# Single-residue changes in a minibinder against a PIN family toxin

The target is the PIN family toxin component of a toxin-antitoxin system from Candidatus Gottesmanbacteria bacterium. Its site is a mostly helical surface, with a nonpolar patch bordered by charged residues.

Target sequence: MRVIIDANVVVSFLLSKGDTVSFIFDAWENETFEVLTSLDILTELDDVIDRAVRVTKEGVDPMIAVAMKRRLRKNTTRIPVVSIVSTSKDKKDNRYLACAKDGAADYLITGDKKHLLSLKKYGTTRIVSPKEFVEVVQKSI

Starting binder, 90 residues: MDGEFERLAEYLRKKAARFPELDRYYDAALRSDDEDDKEYKYAKYASKVLDRLERELSPEERERLRRLLEELRRTGDADAFLAAYRREFG

Folding the sequences together gives this model.
């Protein structure tokens, strides 16, 4: 199962924002699915993670940010994206859709109800919330 | 290069003997079977230990630690962080 994860879902995990995102990242650790990235997605991830960094308890700790960025580079399947996508008015969303197309992603996990979840699917890729994806993993066990 | 956060965690563990409630984070890293997950869990342990030690620091010492953490964020080099931390805080 080939999966793309929205940067805000990654940050939610780093901030320990509940059992849903913890389950997804535990399933990734246990190799239940493979995570796809691209250069553009990794650049977005770096930027979103860096903006979430604080030395306070309310933000992402700099050490945790460094460790996650390394994990994303070492433990994901890198897709050489060549497709140009303009489906969404938000250019960041189109980078996820391009990676989904070129990487033959099964799922794109996002909390973006406005631009991504509303599509429901893109080609053969299903666009799902974190809660919906937990249900997918639980049924496939 | 591998095991940078493990080396940092091992060094900081010596300073954390009085914080036994943090041992669960270190033990979680030891039990992990995946090297990149181990590094993530060691980073989490190190972060928790530094948070506790920071409470005992002067304003000047906190600022020095903040500068080291910002350099770690910028470079991604945890071994360089450990070397600098040892020079400034022992």

In the starting model, binder F5, L72 and F81 lay against target M63, and binder Y40 covered target F13, L14, I64, A67 and M68. All structures and shifts in binding described here were computed, not measured.

## A to E at position 43

Predicted binding of this variant was far inferior to that of the starting design. Binder A43, in helix 3, had only grazed target M63, I64 and A67, and with glutamate no reliable complex emerged. A larger, charged group probably suited this nonpolar patch poorly.

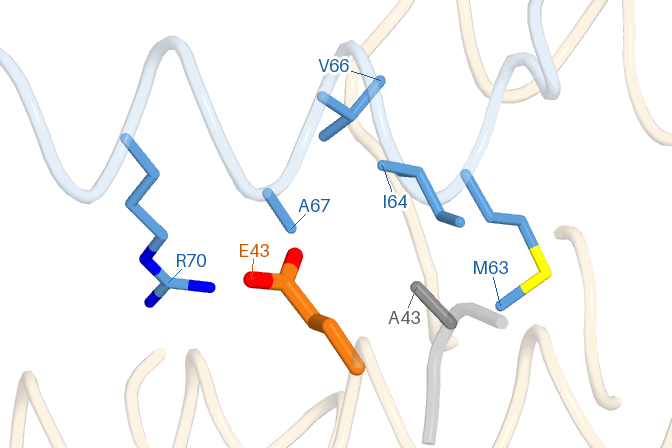
A to E at position 43, with the old side chain gray, the new one orange and target residues, including M63, I64 and A67, blue. Throughout, dashed lines are the polar contacts of just the one model drawn; a bond that most other predictions lack is treated as absent in the text.

## S to H at position 32

With histidine in this binder loop, the complex was predicted to be more stable. Serine had scarcely reached target E29, whereas the longer histidine rested against it and formed a hydrogen bond. The change was carried forward.

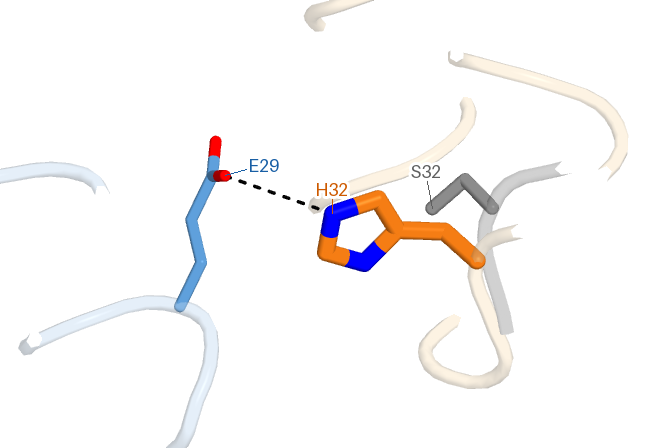
S to H at position 32, beside target E29.

## L to M at position 69

This change in helix 4 left computed binding about the same. Methionine kept leucine's contact with target P62 and added M63, but binder R73 lost its salt bridge to target D50, possibly offsetting the gain. Leucine was retained.

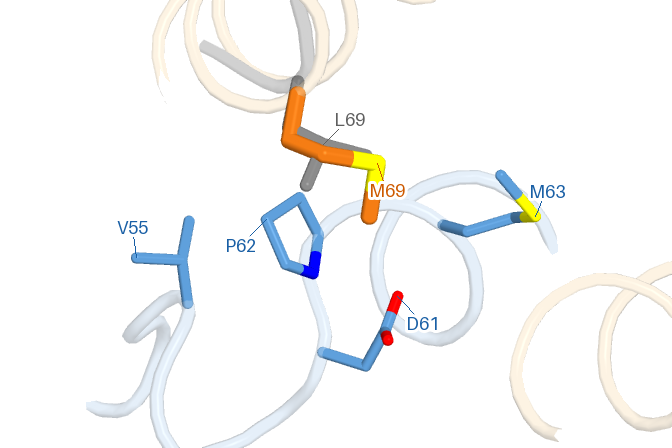
L to M at position 69, near target P62 and M63.

## F to N at position 81

Against this variant, the best design so far held a large predicted advantage. Binder F81, in helix 5, had packed against target M63, and the variant could not be placed with confidence. A polar amide may have been unwelcome beside the methionine.

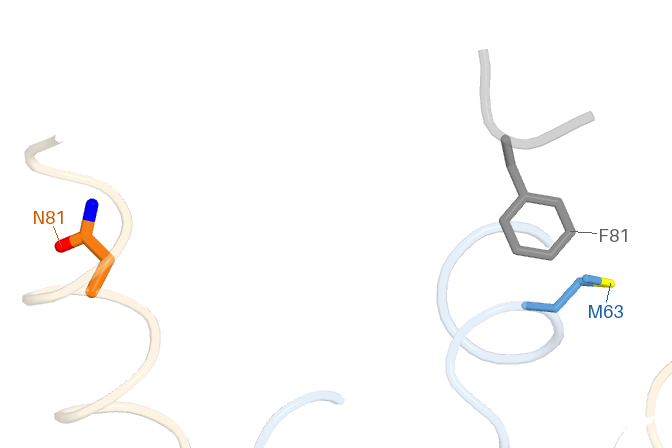
F to N at position 81, overlaid on the earlier pose with target M63.

## F to M at position 5

With methionine here in helix 1, the target was expected to be held much more weakly. Phenylalanine had covered target M63, V66 and A67, while methionine no longer reached A67. The flexible chain probably filled this surface less well than the flat ring.

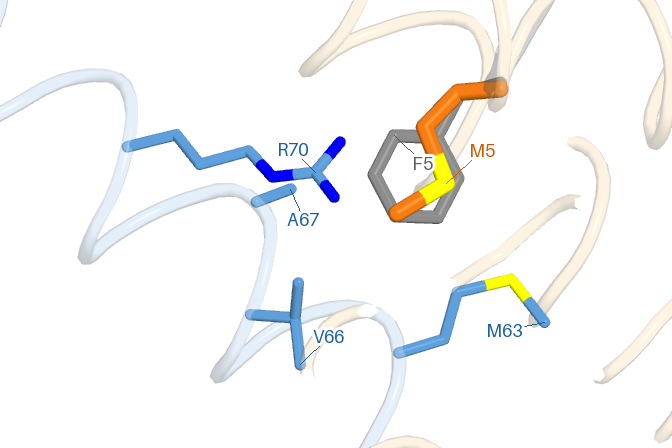
F to M at position 5, facing target M63, V66 and A67.

## F to Y at position 5

Set against the best design so far, the tyrosine variant was far inferior in modelled binding. No dependable arrangement replaced phenylalanine's packing on target M63, V66 and A67. The added hydroxyl may have lacked room or a polar partner.

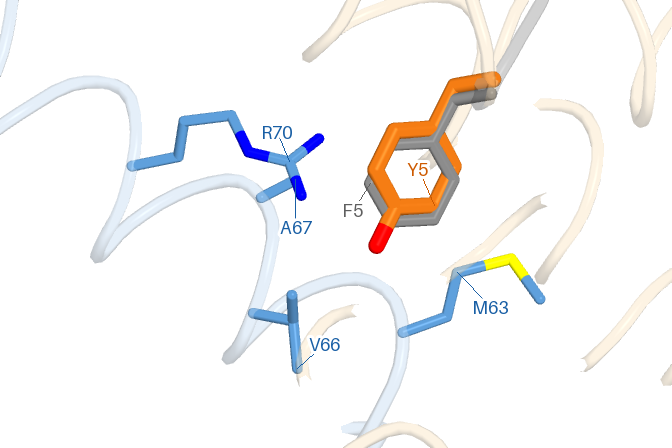
F to Y at position 5, with target M63, V66 and A67.

## K to H at position 41

Once the binder acquired this histidine in helix 3, the modelled complex became more stable, and the change was kept. Lysine's salt bridge to target E29 gave way to a hydrogen bond. Binder A43 gained packing on target M63, while binder D2 lost its salt bridge to target K74. Closer seating of helix 3 may have outweighed the lost charge pairs.

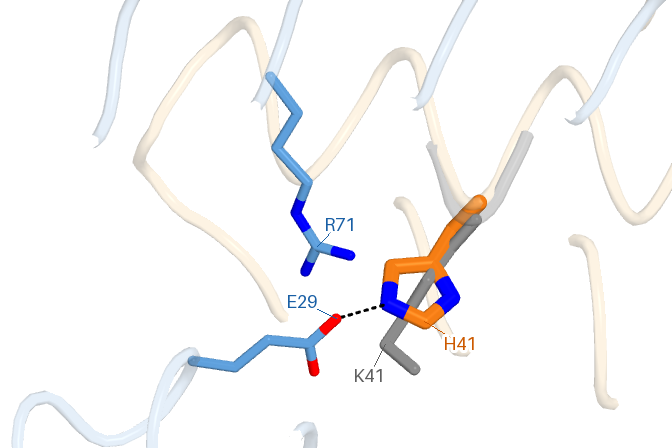
K to H at position 41, near target E29 and R71.

## S to N at position 47

This change in helix 3 brought a decline in predicted binding. Asparagine touched target D61 and I64 but lacked serine's hydrogen bond to D61. Binder A43 and L50 also lost their packing on target M63, suggesting that the larger residue nudged the helix away.

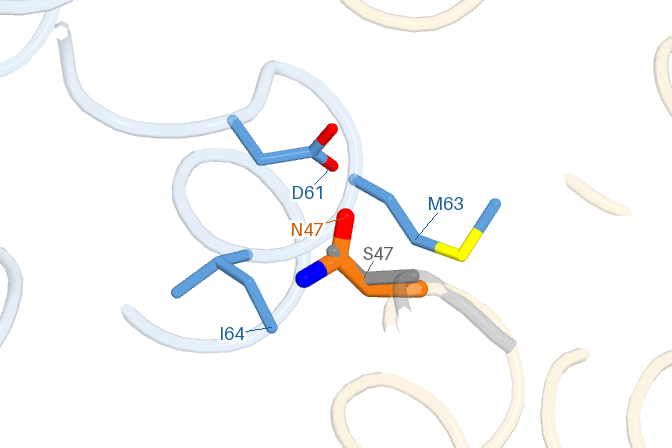
S to N at position 47, beside target D61, M63 and I64.

## F to G at position 81

The predicted advantage went to the glycine variant, which became the best design so far. Phenylalanine's contact with target M63 disappeared, but binder A46 now met M63, and binder R73 met target P62 while nearing the like-charged target K69. Removing the ring may have let the helices settle closer without introducing a polar group, as asparagine had.

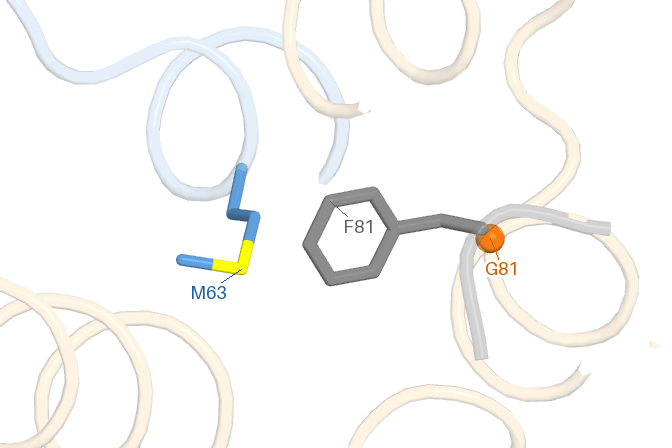
F to G at position 81, with target M63.

## A to T at position 43

With threonine, the binder was predicted to hold the target far more weakly. Alanine had by now settled against target M63, and its replacement yielded no trustworthy complex. Together with the glutamate result, this suggested room for only a small side chain.

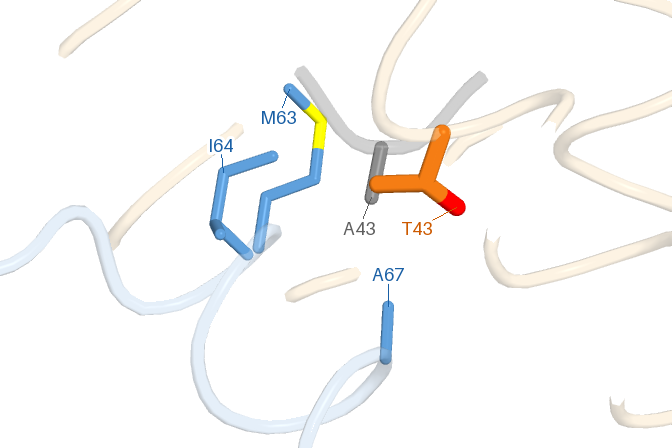
A to T at position 43, facing target M63, I64 and A67.

## S to G at position 47

Computed binding of this variant fell far below that of the best design so far. Serine had hydrogen-bonded to target D61 and touched I64, and without it the binder's placement was uncertain. Glycine removed the hydroxyl and may also have loosened helix 3.

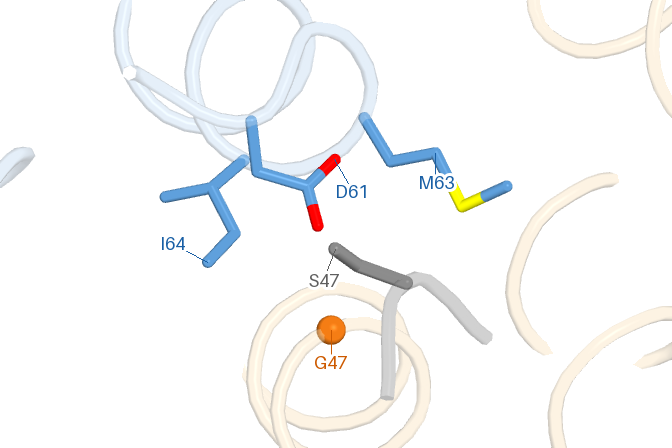
S to G at position 47, near target D61 and I64.

## R to F at position 66

Phenylalanine here in helix 4 made the predicted complex much less stable. Arginine had lain against V55 in a target loop, while the variant had no well-defined binding position. A rigid ring perhaps could not follow the path of the flexible chain.

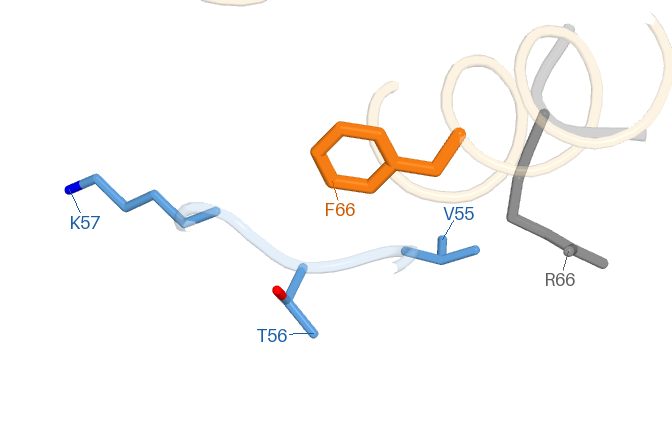
R to F at position 66, beside target V55, T56 and K57.

## E to A at position 4

The outcome of this helix 1 change was a steep decline in computed binding. Alanine lost glutamate's salt bridge to target R70, and binder L69 came away from target P62 and M63. Binder D36 paired with R70 instead, apparently without compensating.

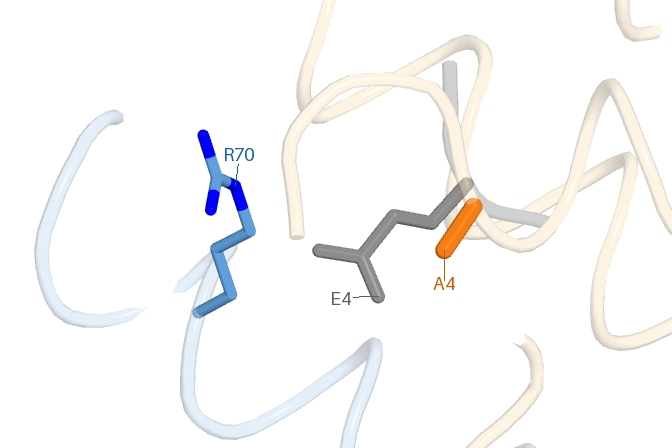
E to A at position 4, with target R70.

## A to I at position 46

The prediction strongly favored the best design so far over this variant. Alanine, in helix 3, had rested on target M63, whereas isoleucine gave no convincing complex. Its branched side chain probably crowded the methionine despite being nonpolar.

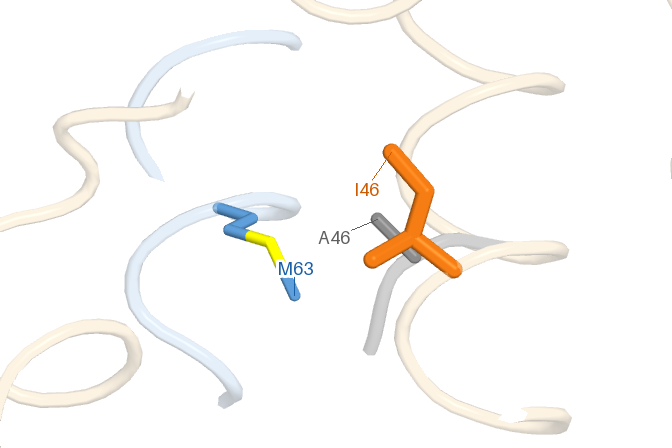
A to I at position 46, beside target M63.

## F to V at position 5

With valine, the expected hold on the target was much weaker. The variant could not be positioned reliably, and valine was presumably too short to span target M63, V66 and A67 as phenylalanine had.

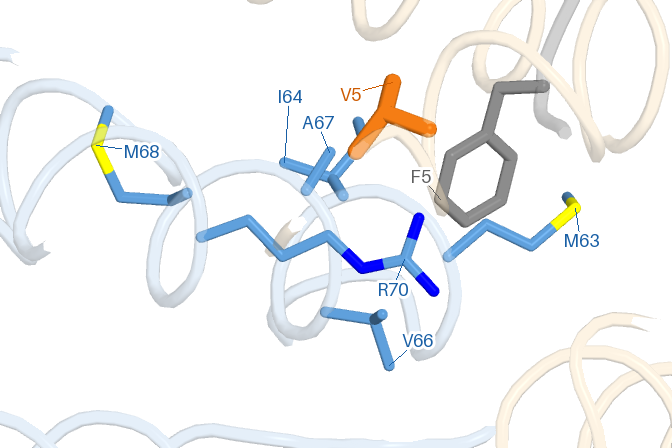
F to V at position 5, overlaid on the earlier pose with target M63, V66 and A67.

## H to S at position 32

Compared with the best design so far, this reversion was far inferior in predicted binding. It removed the ring that touched and hydrogen-bonded to target E29, and left the binding arrangement unresolved. This supported the earlier inference that histidine's reach mattered.

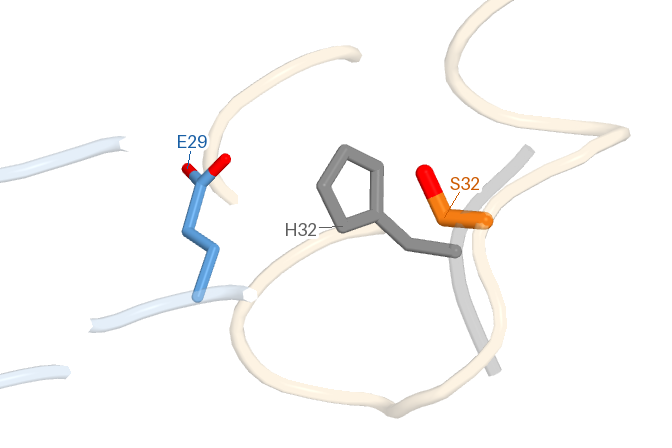
H to S at position 32, overlaid on the earlier pose with target E29.

## D to R at position 36

Arginine here in helix 3 gave a far less stable complex in the prediction. Aspartate had sat against target R71 and K74, and the variant found no reliable fit. Repulsion from these positive residues was a likely cause.

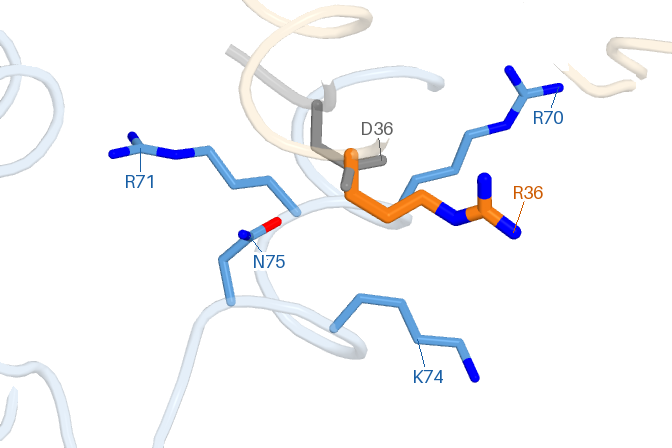
D to R at position 36, near target R70, R71, K74 and N75.

## S to L at position 47

This change produced a large decline in modelled binding. Leucine could not supply serine's hydrogen bond to target D61, and no credible complex formed. With the asparagine and glycine results, this pointed to a need for both small size and a hydroxyl.

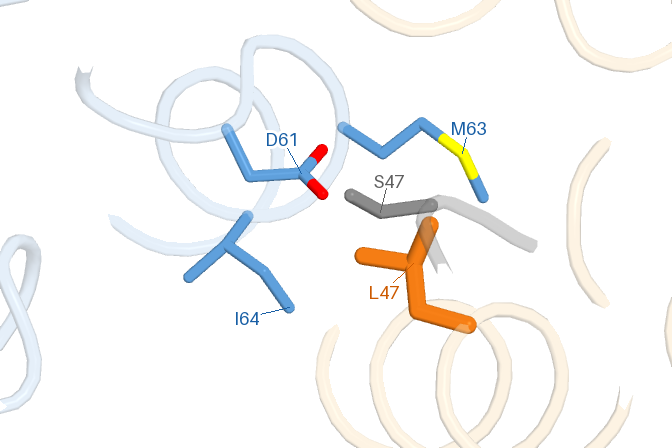
S to L at position 47, facing target D61 and I64.

## L to G at position 72

The computed advantage lay heavily with the best design so far. Leucine, in helix 4, had covered target M63 and V66, while the variant's placement remained doubtful. Glycine probably left a gap and may have weakened the helix.

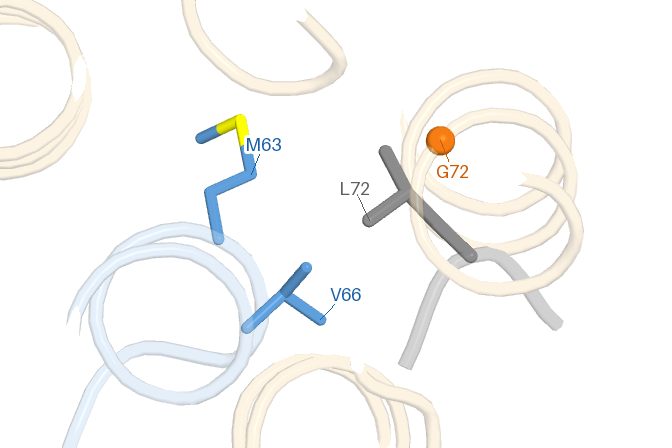
L to G at position 72, overlaid on the earlier pose with target M63 and V66.

## The resulting design and the target's preferences

The overall best design combined S to H at position 32, K to H at position 41 and F to G at position 81. It was predicted to bind far better than the start, with a confidently modelled interface.

Final sequence: MDGEFERLAEYLRKKAARFPELDRYYDAALRHDDEDDKEYHYAKYASKVLDRLERELSPEERERLRRLLEELRRTGDADAGLAAYRREFG

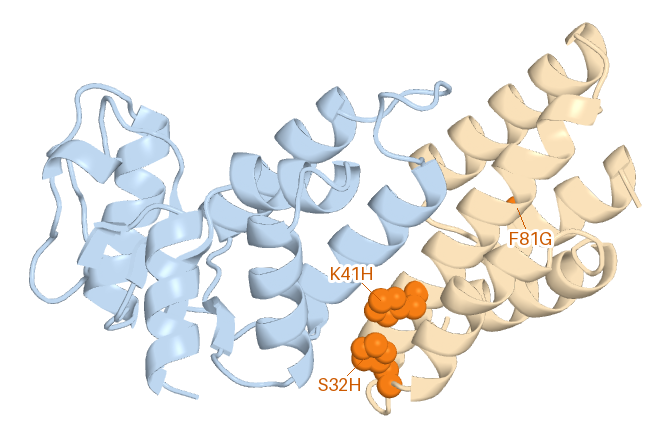
The whole final complex, with the target pale blue, the binder pale orange and side chains that differ from the start as orange spheres.

The predictions favored a close nonpolar fit around target M63, with phenylalanine at binder position 5, leucine at 72, leucine or methionine at 69 and small alanines at 43 and 46. Glycine was preferred at 81, even though it gave up a direct contact. Binder Y40 covered the neighboring nonpolar surface but was never varied.

Around this patch, the predictions favored histidines at binder positions 32 and 41 for target E29, serine at 47 for target D61, glutamate at 4 for target R70, aspartate at 36 beside target R71 and K74, and arginine at 66 against target V55. They argued against adding bulk at binder positions 43, 46 or 47, stripping the side chains at 47 or 72, replacing the phenyl ring at 5, or placing asparagine at 81 or a positive charge at 36.